Designing an antibody Fv against a Fusarium HNH endonuclease

The target was an HNH endonuclease from Fusarium, possibly a single domain of it, with this sequence: MSKTPQAYSWEHKIPRGLVKDGVILHNALSEIYDSGNFAYEEVGANIVLTAFLEEPKDFLAQLVKKNAIKSPEPEKKE

The starting Fv, numbered sequentially along its heavy (H:) and light (L:) chains, was: VH: QVQLVQSGAEVVKPGASVKVSCKASGYTFTYQPMHWVRQAPGQGLEWIGSIDPVNGKTNYAQKFQGRATLTVDTSISTAYMELSRLRSDDTAVYYCTRLYIRGREAEWVWGKGTTVTVSS VL: DIVMTQTPLSLSVTPGQPASISCKSSQSLVTSNGNTFLSWYLQKPGQSPQSLIYKVSNRLSGVPDRFSGSGSGTDFTLKISRVEAEDVGVYYCGQDSVDPLTFGSGTKVEIK

Predicted complex (target, then binder):
């Protein structure tokens, strides 16, 4: 009895206002998702990423670490 | 509908170069690499290389390193493959292929091929 | 480079009968992110390759449900539950899990 794949694409959003540089973003996504595992387009206030990988769930933090986006504002700092 | 439209057949002499084009249509924004694959008569599929259209990064099979040159012109959605110092065993059909992702589906779209004949 | 070994090299099938094609890779096709980019293609006589299946088992729209893909790791199978005349051609597996993109040698399917 073989298992049927559940899903093979996931949608993520990257706030456009956080993007520092489009080429750096592209290269960072290629490192995270492998070349050929993702597509993206600008939709309204976001870059909408379609990827064949659910992980990493912390991809925004990885993009900050790779200098592709600005750090999101902290939720609880005073 | 997504299509890859390739340039027409070429007959060239040994030692010459050939440049094959591949124009993408039906597809407004693509960040997927373009791949080039050839098929000699009666043979299987052989990868030549790929080019990332955003950053220009190229990868080549070792066999083609130094002879193949991949470029893109994003203003006309066209990729190019140039192969130099041609010899008779370079006679093949040359394909471009690219991954197309739509929703939960992905498909390798293939051009129809460009026949390159190396004849003395 | 990952070597893709396809068997059999040719297959002569009575119409309406099943066909099965094996594809084995020289190393695991599971990426560090848990994906397996193993695809199946059909090249009909005189045509370019056309996609049938992506990521092992995901049949593309417009591909008849008599085609199914399965497998994991290094061992993959394409099955045609009932071969029809329009299914003749050369079938290839191909992988994009590890650069460079590599293909099996092909399996010619013909009707006897």
């Amino acid at each position: 009895m073989s298992k049927t794949p559940q899903a093979y694409s996931w949608e993520h959003k990257i706030p456009r206002g956080l993007v520092k540089d489009g080429v750096i973003l592209h290269n960072a996504l290629s490192e995270i998702y492998d070349s050929g595992n993702f597509a993206y387009e600008e939709v309204g206030a976001n870059i909408v990423l379609t990827a064949f990988l659910e992980e990493p769930k912390d991809f925004l933090a990885q993009l900050v670490k790779k200098n592709a986006i600005k750090s999101p504002e902290p939720e609880k700092k005073e | 509908q997504v299509q890859l439209v390739q340039s027409g057949a070429e007959v060239v002499k040994p030692g010459a170069s050939v440049k094959v084009s591949c124009k993408a249509s039906g597809y407004t924004f693509t960040y997927q690499p373009m791949h080039w694959v050839r098929q000699a008569p009666g043979q299987g599929l052989e990868w030549i290389g790929s080019i990332d259209p955003v950053n220009g990064k190229t990868n080549y099979a070792q066999k083609f390193q130094g002879r193949a040159t991949l470029t893109v012109d994003t203003s006309i959605s066209t990729a190019y493959m140039e192969l130099s110092r041609l010899r008779s065993d370079d006679t093949a059909v040359y394909y471009c292929t690219r991954l197309y992702i739509r929703g939960r589906e992905a498909e390798w779209v293939w051009g129809k091929g460009t026949t390159v004949t190396v004849s003395s | 480079d990952i070597v893709m070994t396809q068997t059999p090299l040719s297959l002569s099938v009575t119409p309406g009968q099943p066909a099965s094609i094996s594809c084995k890779s020289s190393q695991s096709l599971v990426t560090s992110n848990g994906n397996t980019f193993l695809s199946w293609y059909l090249q009909k006589p005189g045509q370019s390759p056309q996609s049938l299946i992506y990521k092992v088992s995901n049949r593309l729209s417009g591909v008849p449900d008599r085609f199914s893909g399965s497998g994991s790791g290094t061992d993959f199978t394409l099955k045609i539950s009932r071969v029809e005349a329009e299914d003749v051609g050369v079938y290839y597996c191909g992988q994009d899990s590890v650069d460079p993109l590599t293909f099996g040698s092909g399996t010619k399917v013909e009707i006897k």

All structures and binding effects described here were predicted by computer, and none was measured in a laboratory.

The first candidate combined H:Y31→F, H:I101→P and L:Y54→F. H:Y31 had rested against target Y40, H:I101 against target F38, A39 and F52, and L:Y54 against F52 (residues without a prefix belong to the target). Together the edits were predicted to weaken binding, and the starting design remained the running best. No reliable complex emerged. Proline may have distorted CDR-H3, but its effect could not be separated from the loss of the tyrosine hydroxyls.

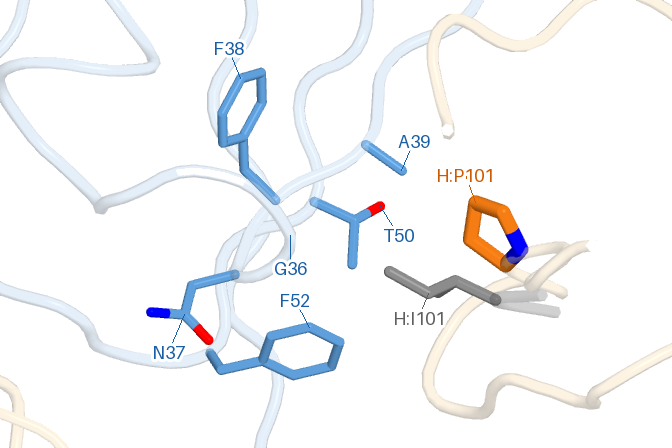
H:I101→P near target F38, A39 and F52, with the old side chain in gray, the new one in orange and target residues in blue. Only one of the repeated predictions is pictured each time, with dashes for its possible hydrogen bonds; the discussion ignores those that don't recur across predictions.

H:D52→P replaced a CDR-H2 aspartate that lay against target H26 and hydrogen-bonded to it. Binding was predicted to weaken, so the edit was dropped. The Fv could not be placed on the target with confidence. Proline has no polar side chain to offer a histidine and also restricts the backbone, either of which could account for the result.

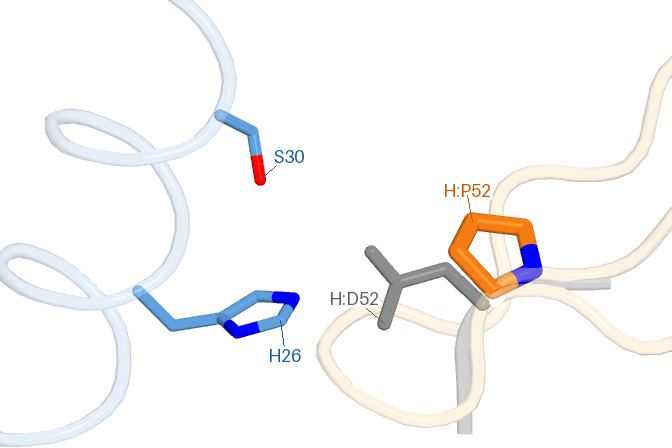
H:D52→P near target H26 and S30, with the variant laid onto the earlier design's pose.

H:I101→K changed only the CDR-H3 isoleucine that nestled among F38, A39 and F52. This candidate was predicted to weaken binding and was set aside. Its position on the target was uncertain. A charged amine is costly to bury among nonpolar side chains, so this patch probably preferred the hydrophobic isoleucine.

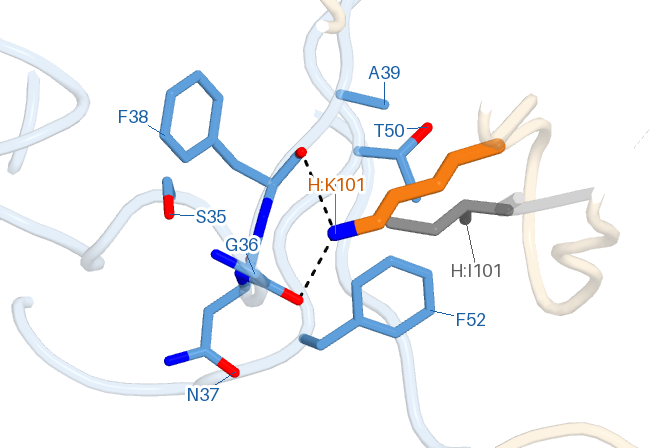
H:I101→K near target F38, A39 and F52.

In CDR-L1, L:F37→D replaced an aromatic ring that leaned on target N37. The edit was predicted to strengthen binding, and the candidate became the running best. The aspartate only grazed N37, but L:K55 gained a hydrogen bond to that residue, while L:Y54 lost its packing against F52. Removing the ring may have given the polar amide of N37 more suitable surroundings and let the lysine reach it.

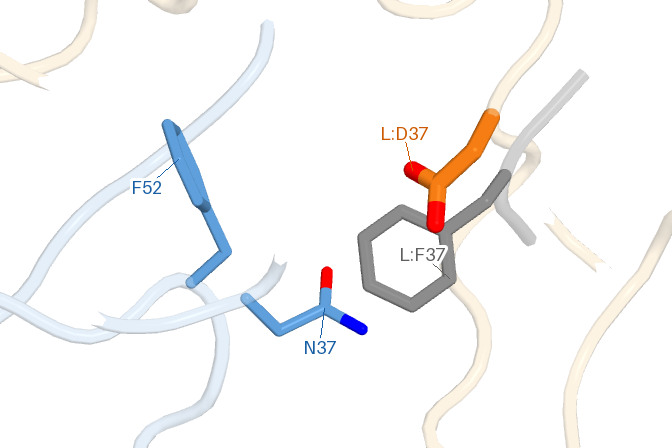
L:F37→D near target N37 and F52.

H:R104→I altered a CDR-H3 arginine that brushed Q6, A7, S9 and F52. Predicted binding was essentially unchanged, and the arginine stayed. Isoleucine made similarly faint contact with A7, S9 and F52. Neither side chain appeared to contribute much in this design.

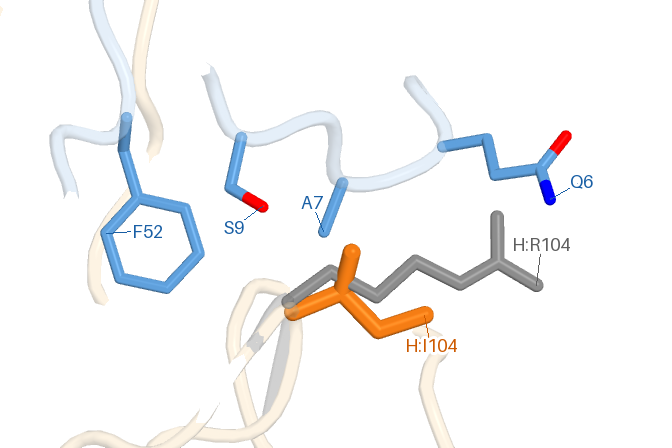
H:R104→I near target Q6, A7, S9 and F52.

L:N58→A shortened a CDR-L2 residue that sat against A7 and hydrogen-bonded to its backbone. The edit was predicted to leave binding about the same and was not kept. Alanine touched Q6 instead, while the neighboring L:R59 settled against P5 and formed a backbone-to-backbone hydrogen bond with it. These new contacts may have offset the lost ones.

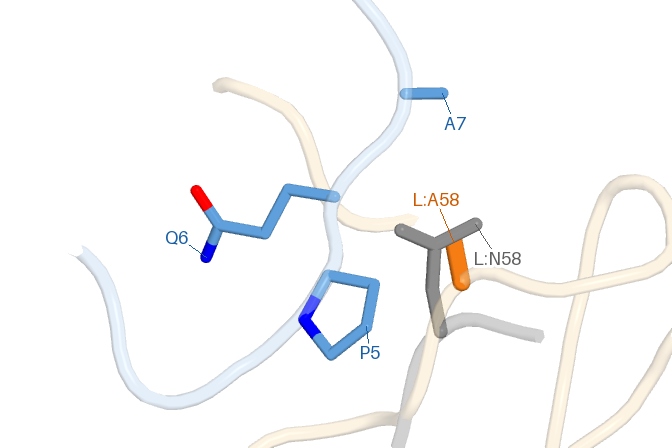
L:N58→A near target P5, Q6 and A7.

The next candidate carried H:F29→L, H:Y31→M and L:N58→S. In CDR-H1, H:F29 had only skimmed Y40 and H:Y31 had packed against it, while L:N58 had held the backbone of A7. The combination was predicted to strengthen binding, and all three edits entered the running best.

H:M31 now reached H26, F38 and A39 as well as Y40, whereas H:L29 had no consistent contact. L:S58 preserved the hydrogen bond to A7 and touched Q6, and L:N33 regained a bond to the backbone of I32 seen in the starting design. Flexible methionine may have fitted the largely nonpolar surface better than a rigid ring, although no single edit could be credited.

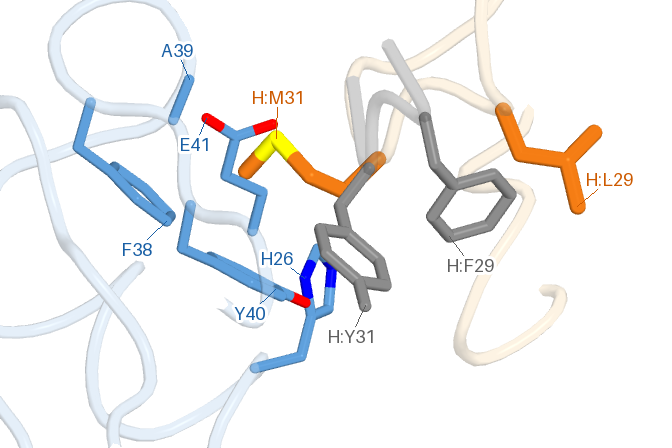
H:Y31→M and H:F29→L near target H26, F38, A39, Y40 and E41.

L:N33→D, L:Y54→N and L:R59→I were then made together. L:N33 had hydrogen-bonded to D34 and the backbone of I32 and rested on L53. L:Y54 had lightly touched Q6, A7 and F52, and L:R59 had done the same with S2, T4 and Q6. The set was predicted to weaken binding sharply and was discarded. No trustworthy binding arrangement was found. Repulsion between L:D33 and target D34 was a plausible cause, but the other edits may have contributed.

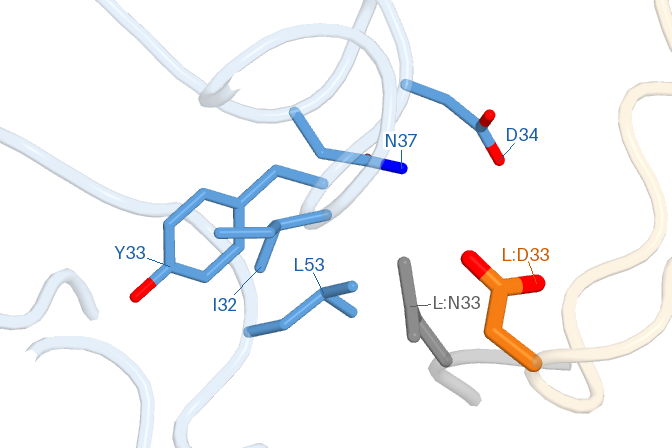
L:N33→D near target I32, Y33, D34, N37 and L53.

L:D96→T changed a CDR-L3 residue that had no consistent contact with the target. It was predicted to strengthen binding and joined the running best. Threonine made no lasting contact either, but L:T31 gained a hydrogen bond to D34. The effect was presumably indirect: removing a negative charge may have helped CDR-L1 settle beside the acidic target residue.

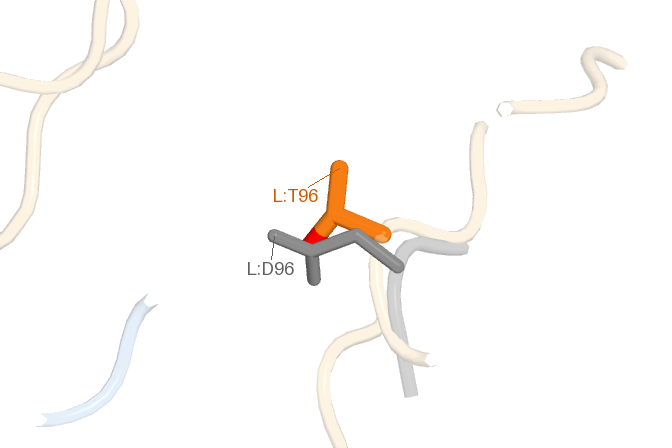
L:D96→T, with no target residue close enough to be drawn.

H:L29→H replaced a leucine that had by now come to lie against E41. Little change in binding was predicted, and leucine was retained. Histidine leaned on A39 instead, and L:Y54 lost the packing against F52 that it had recovered in the running best. Position H:29 seemed able to accept either a nonpolar or a polar side chain.

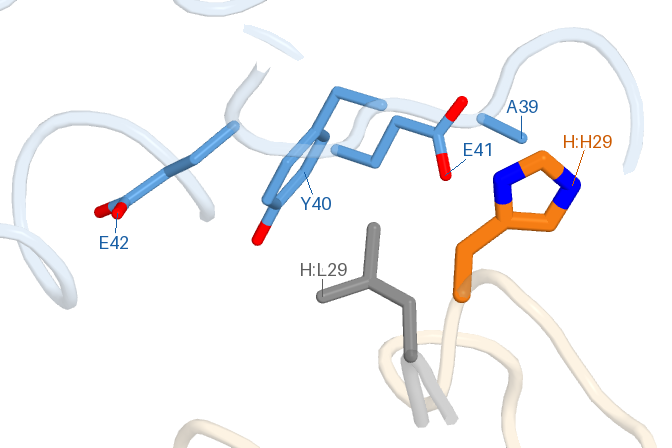
H:L29→H near target A39, Y40, E41 and E42.

H:L29→F, H:M31→Y and L:S58→N restored three starting residues. The leucine had touched E41, the methionine had spanned H26, F38, A39 and Y40, and the serine had bonded to the backbone of A7. This reversal was predicted to weaken binding greatly, so the running best stood.

H:F29 made no stable contact and H:Y31 reached only Y40, while L:N58 kept the A7 bond and packed against Q6 and A7. Elsewhere H:I101 gained contact with N37, and L:Y54 drew away from F52. The narrower reach of CDR-H1 was a likely explanation, though again only the group had been tested.

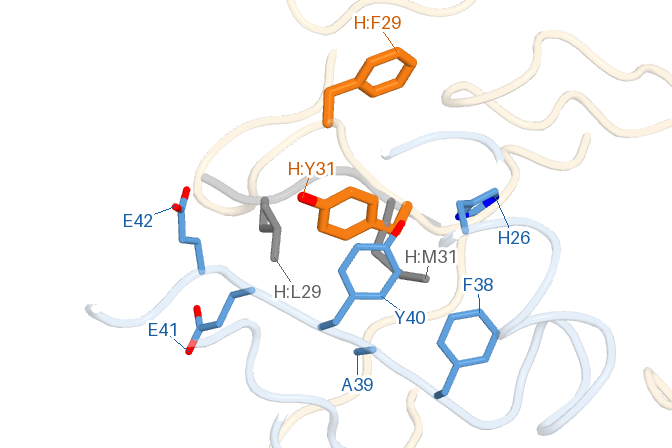
H:M31→Y and H:L29→F near target H26, F38, A39, Y40 and E41.

H:R104→W put an indole ring in place of an arginine that now rested against Q6. The prediction was for weaker binding, and the edit was rejected. Tryptophan touched both P5 and Q6, but the L:T31 bond to D34 and the L:Y54 contact with F52 disappeared. The bulky ring may have gained local contact at the cost of shifting the light chain.

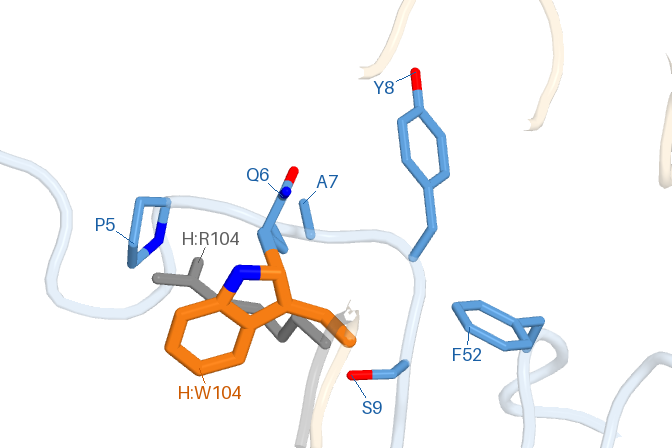
H:R104→W near target P5, Q6, A7 and F52.

Another candidate combined H:R104→V, L:N33→D and L:R59→F. H:R104 had contacted Q6, L:N33 had hydrogen-bonded to D34 and lain against D34 and L53, and L:R59 had bonded to T4. Binding was predicted to weaken severely, and none of the edits was kept. The modelled complex was too uncertain for contacts to be assigned. Both candidates containing L:N33→D had now fared badly, which was consistent with repulsion from D34 but did not isolate that edit.

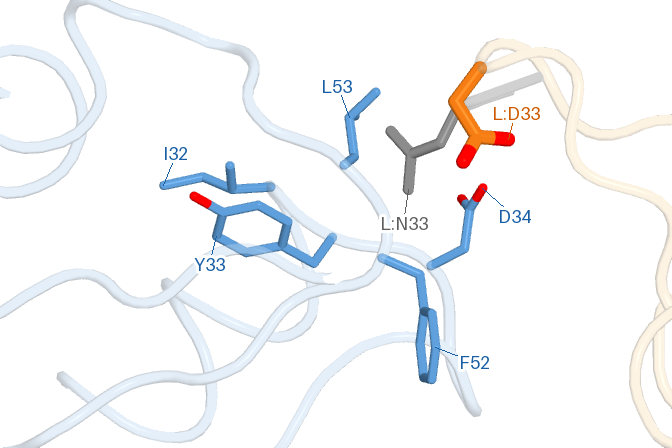
L:N33→D near target I32, Y33, D34, F52 and L53, with the variant laid onto the earlier design's pose.

L:R59→V, made alone, removed the CDR-L2 arginine that hydrogen-bonded to T4. It was predicted neither to strengthen nor to weaken binding appreciably, and the running best was unchanged. Valine packed against T4 instead. The arginine's bond thus seemed dispensable, suggesting that its loss alone did not explain the preceding result.

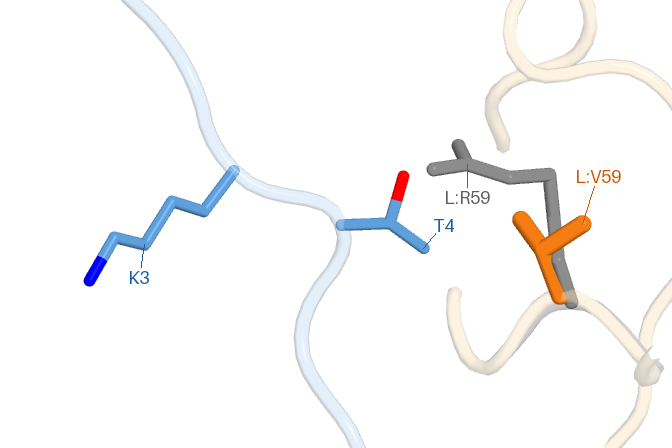
L:R59→V near target K3 and T4.

H:R104→F returned to the arginine beside Q6. This edit was predicted to weaken binding and was not adopted. Phenylalanine still touched Q6, and L:R59 gained packing against T4, but L:Y54 lost its contact with F52. That loss had also accompanied H:L29→H without a penalty, so it was not a sufficient explanation. Since isoleucine had been tolerated at H:104 in an earlier design, aromatic bulk seemed a likelier problem than the missing charge.

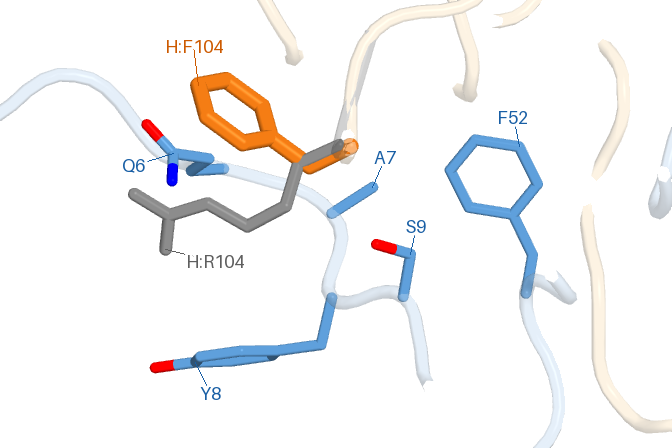
H:R104→F near target Q6, A7, S9 and F52.

L:D37→Q lengthened and neutralized the aspartate, which in the running best hydrogen-bonded to target N37. It was predicted to weaken binding markedly, so aspartate stayed. Glutamine bonded to both N37 and the backbone of G36, yet L:T31 lost its bond to D34. Added hydrogen bonding at one position therefore did not ensure a better interface. With phenylalanine also less favorable here, the site appeared to need a short side chain, a negative charge or both.

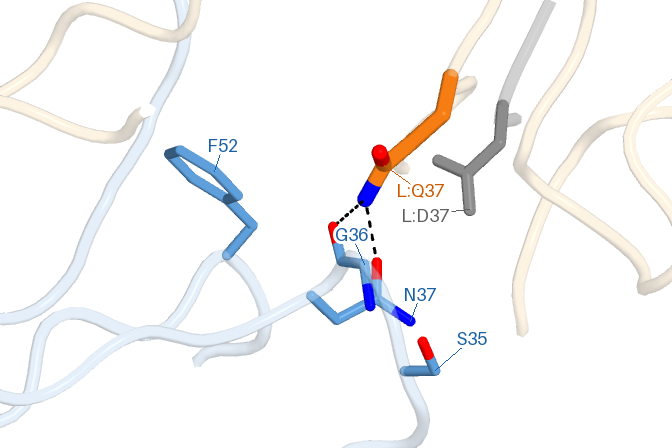
L:D37→Q near target S35, G36, N37 and F52.

H:V54→Q replaced a CDR-H2 valine that fitted against V23 and H26 on a target helix. A large weakening of binding was predicted, and valine was kept. The candidate had no dependable placement on the target. The longer, polar glutamine was probably a poor match for a surface that suited a compact hydrophobic group.

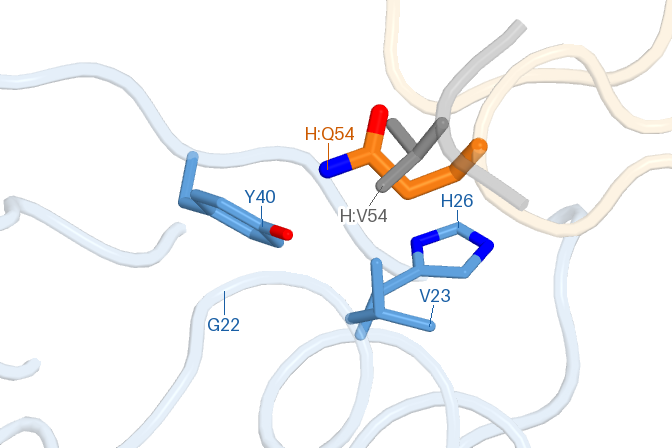
H:V54→Q near target G22, V23, H26 and Y40.

The best design overall was the one obtained with L:D96→T, which also carried H:F29→L, H:Y31→M, L:F37→D and L:N58→S. It was predicted to bind far more strongly than the starting Fv, although confidence in its modelled interface was only moderate.

Its sequence was: VH: QVQLVQSGAEVVKPGASVKVSCKASGYTLTMQPMHWVRQAPGQGLEWIGSIDPVNGKTNYAQKFQGRATLTVDTSISTAYMELSRLRSDDTAVYYCTRLYIRGREAEWVWGKGTTVTVSS VL: DIVMTQTPLSLSVTPGQPASISCKSSQSLVTSNGNTDLSWYLQKPGQSPQSLIYKVSSRLSGVPDRFSGSGSGTDFTLKISRVEAEDVGVYYCGQTSVDPLTFGSGTKVEIK

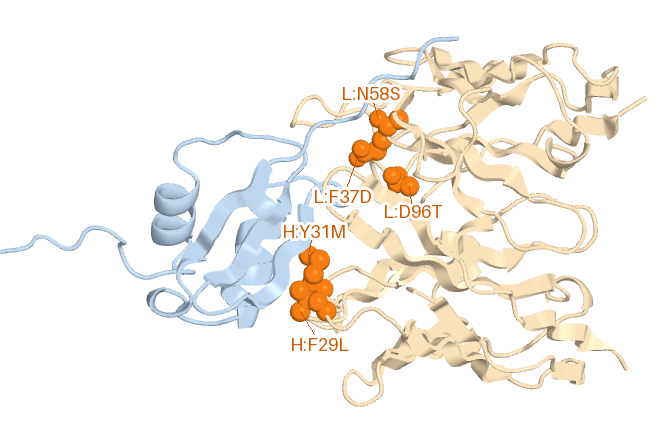
The whole final complex, with the target in pale blue, the binder in pale orange and side chains that differ from the start as orange spheres.

For this target, the predictions favored hydrophobic heavy-chain side chains on the nonpolar surfaces: isoleucine at H:101 against F38, A39 and F52, and valine at H:54 against V23 and H26. Methionine at H:31 spanned H26, F38, A39 and Y40, and was favored as a group with H:L29 and L:S58. Aspartate at H:52 supplied a polar partner for H26. Hydrogen bonds from H:Q32 to the F38 backbone, H:N55 to N27 and H:G103 to S9 persisted but were never tested by edits.

On the light chain, the predictions favored short polar residues facing the target loop around D34 and N37. Aspartate at L:37 joined L:K55 in bonding to N37, while neutral L:T31 and L:N33 served D34, apparently helped by threonine at L:96. Positions H:29, L:58 and L:59 tolerated some substitution. The changes to avoid were proline at H:52, lysine at H:101, glutamine at H:54 or L:37, and aromatic rings at H:104 or L:37. Proline at H:101 and a negative charge at L:33 were also suspect, though each was tried only alongside other edits.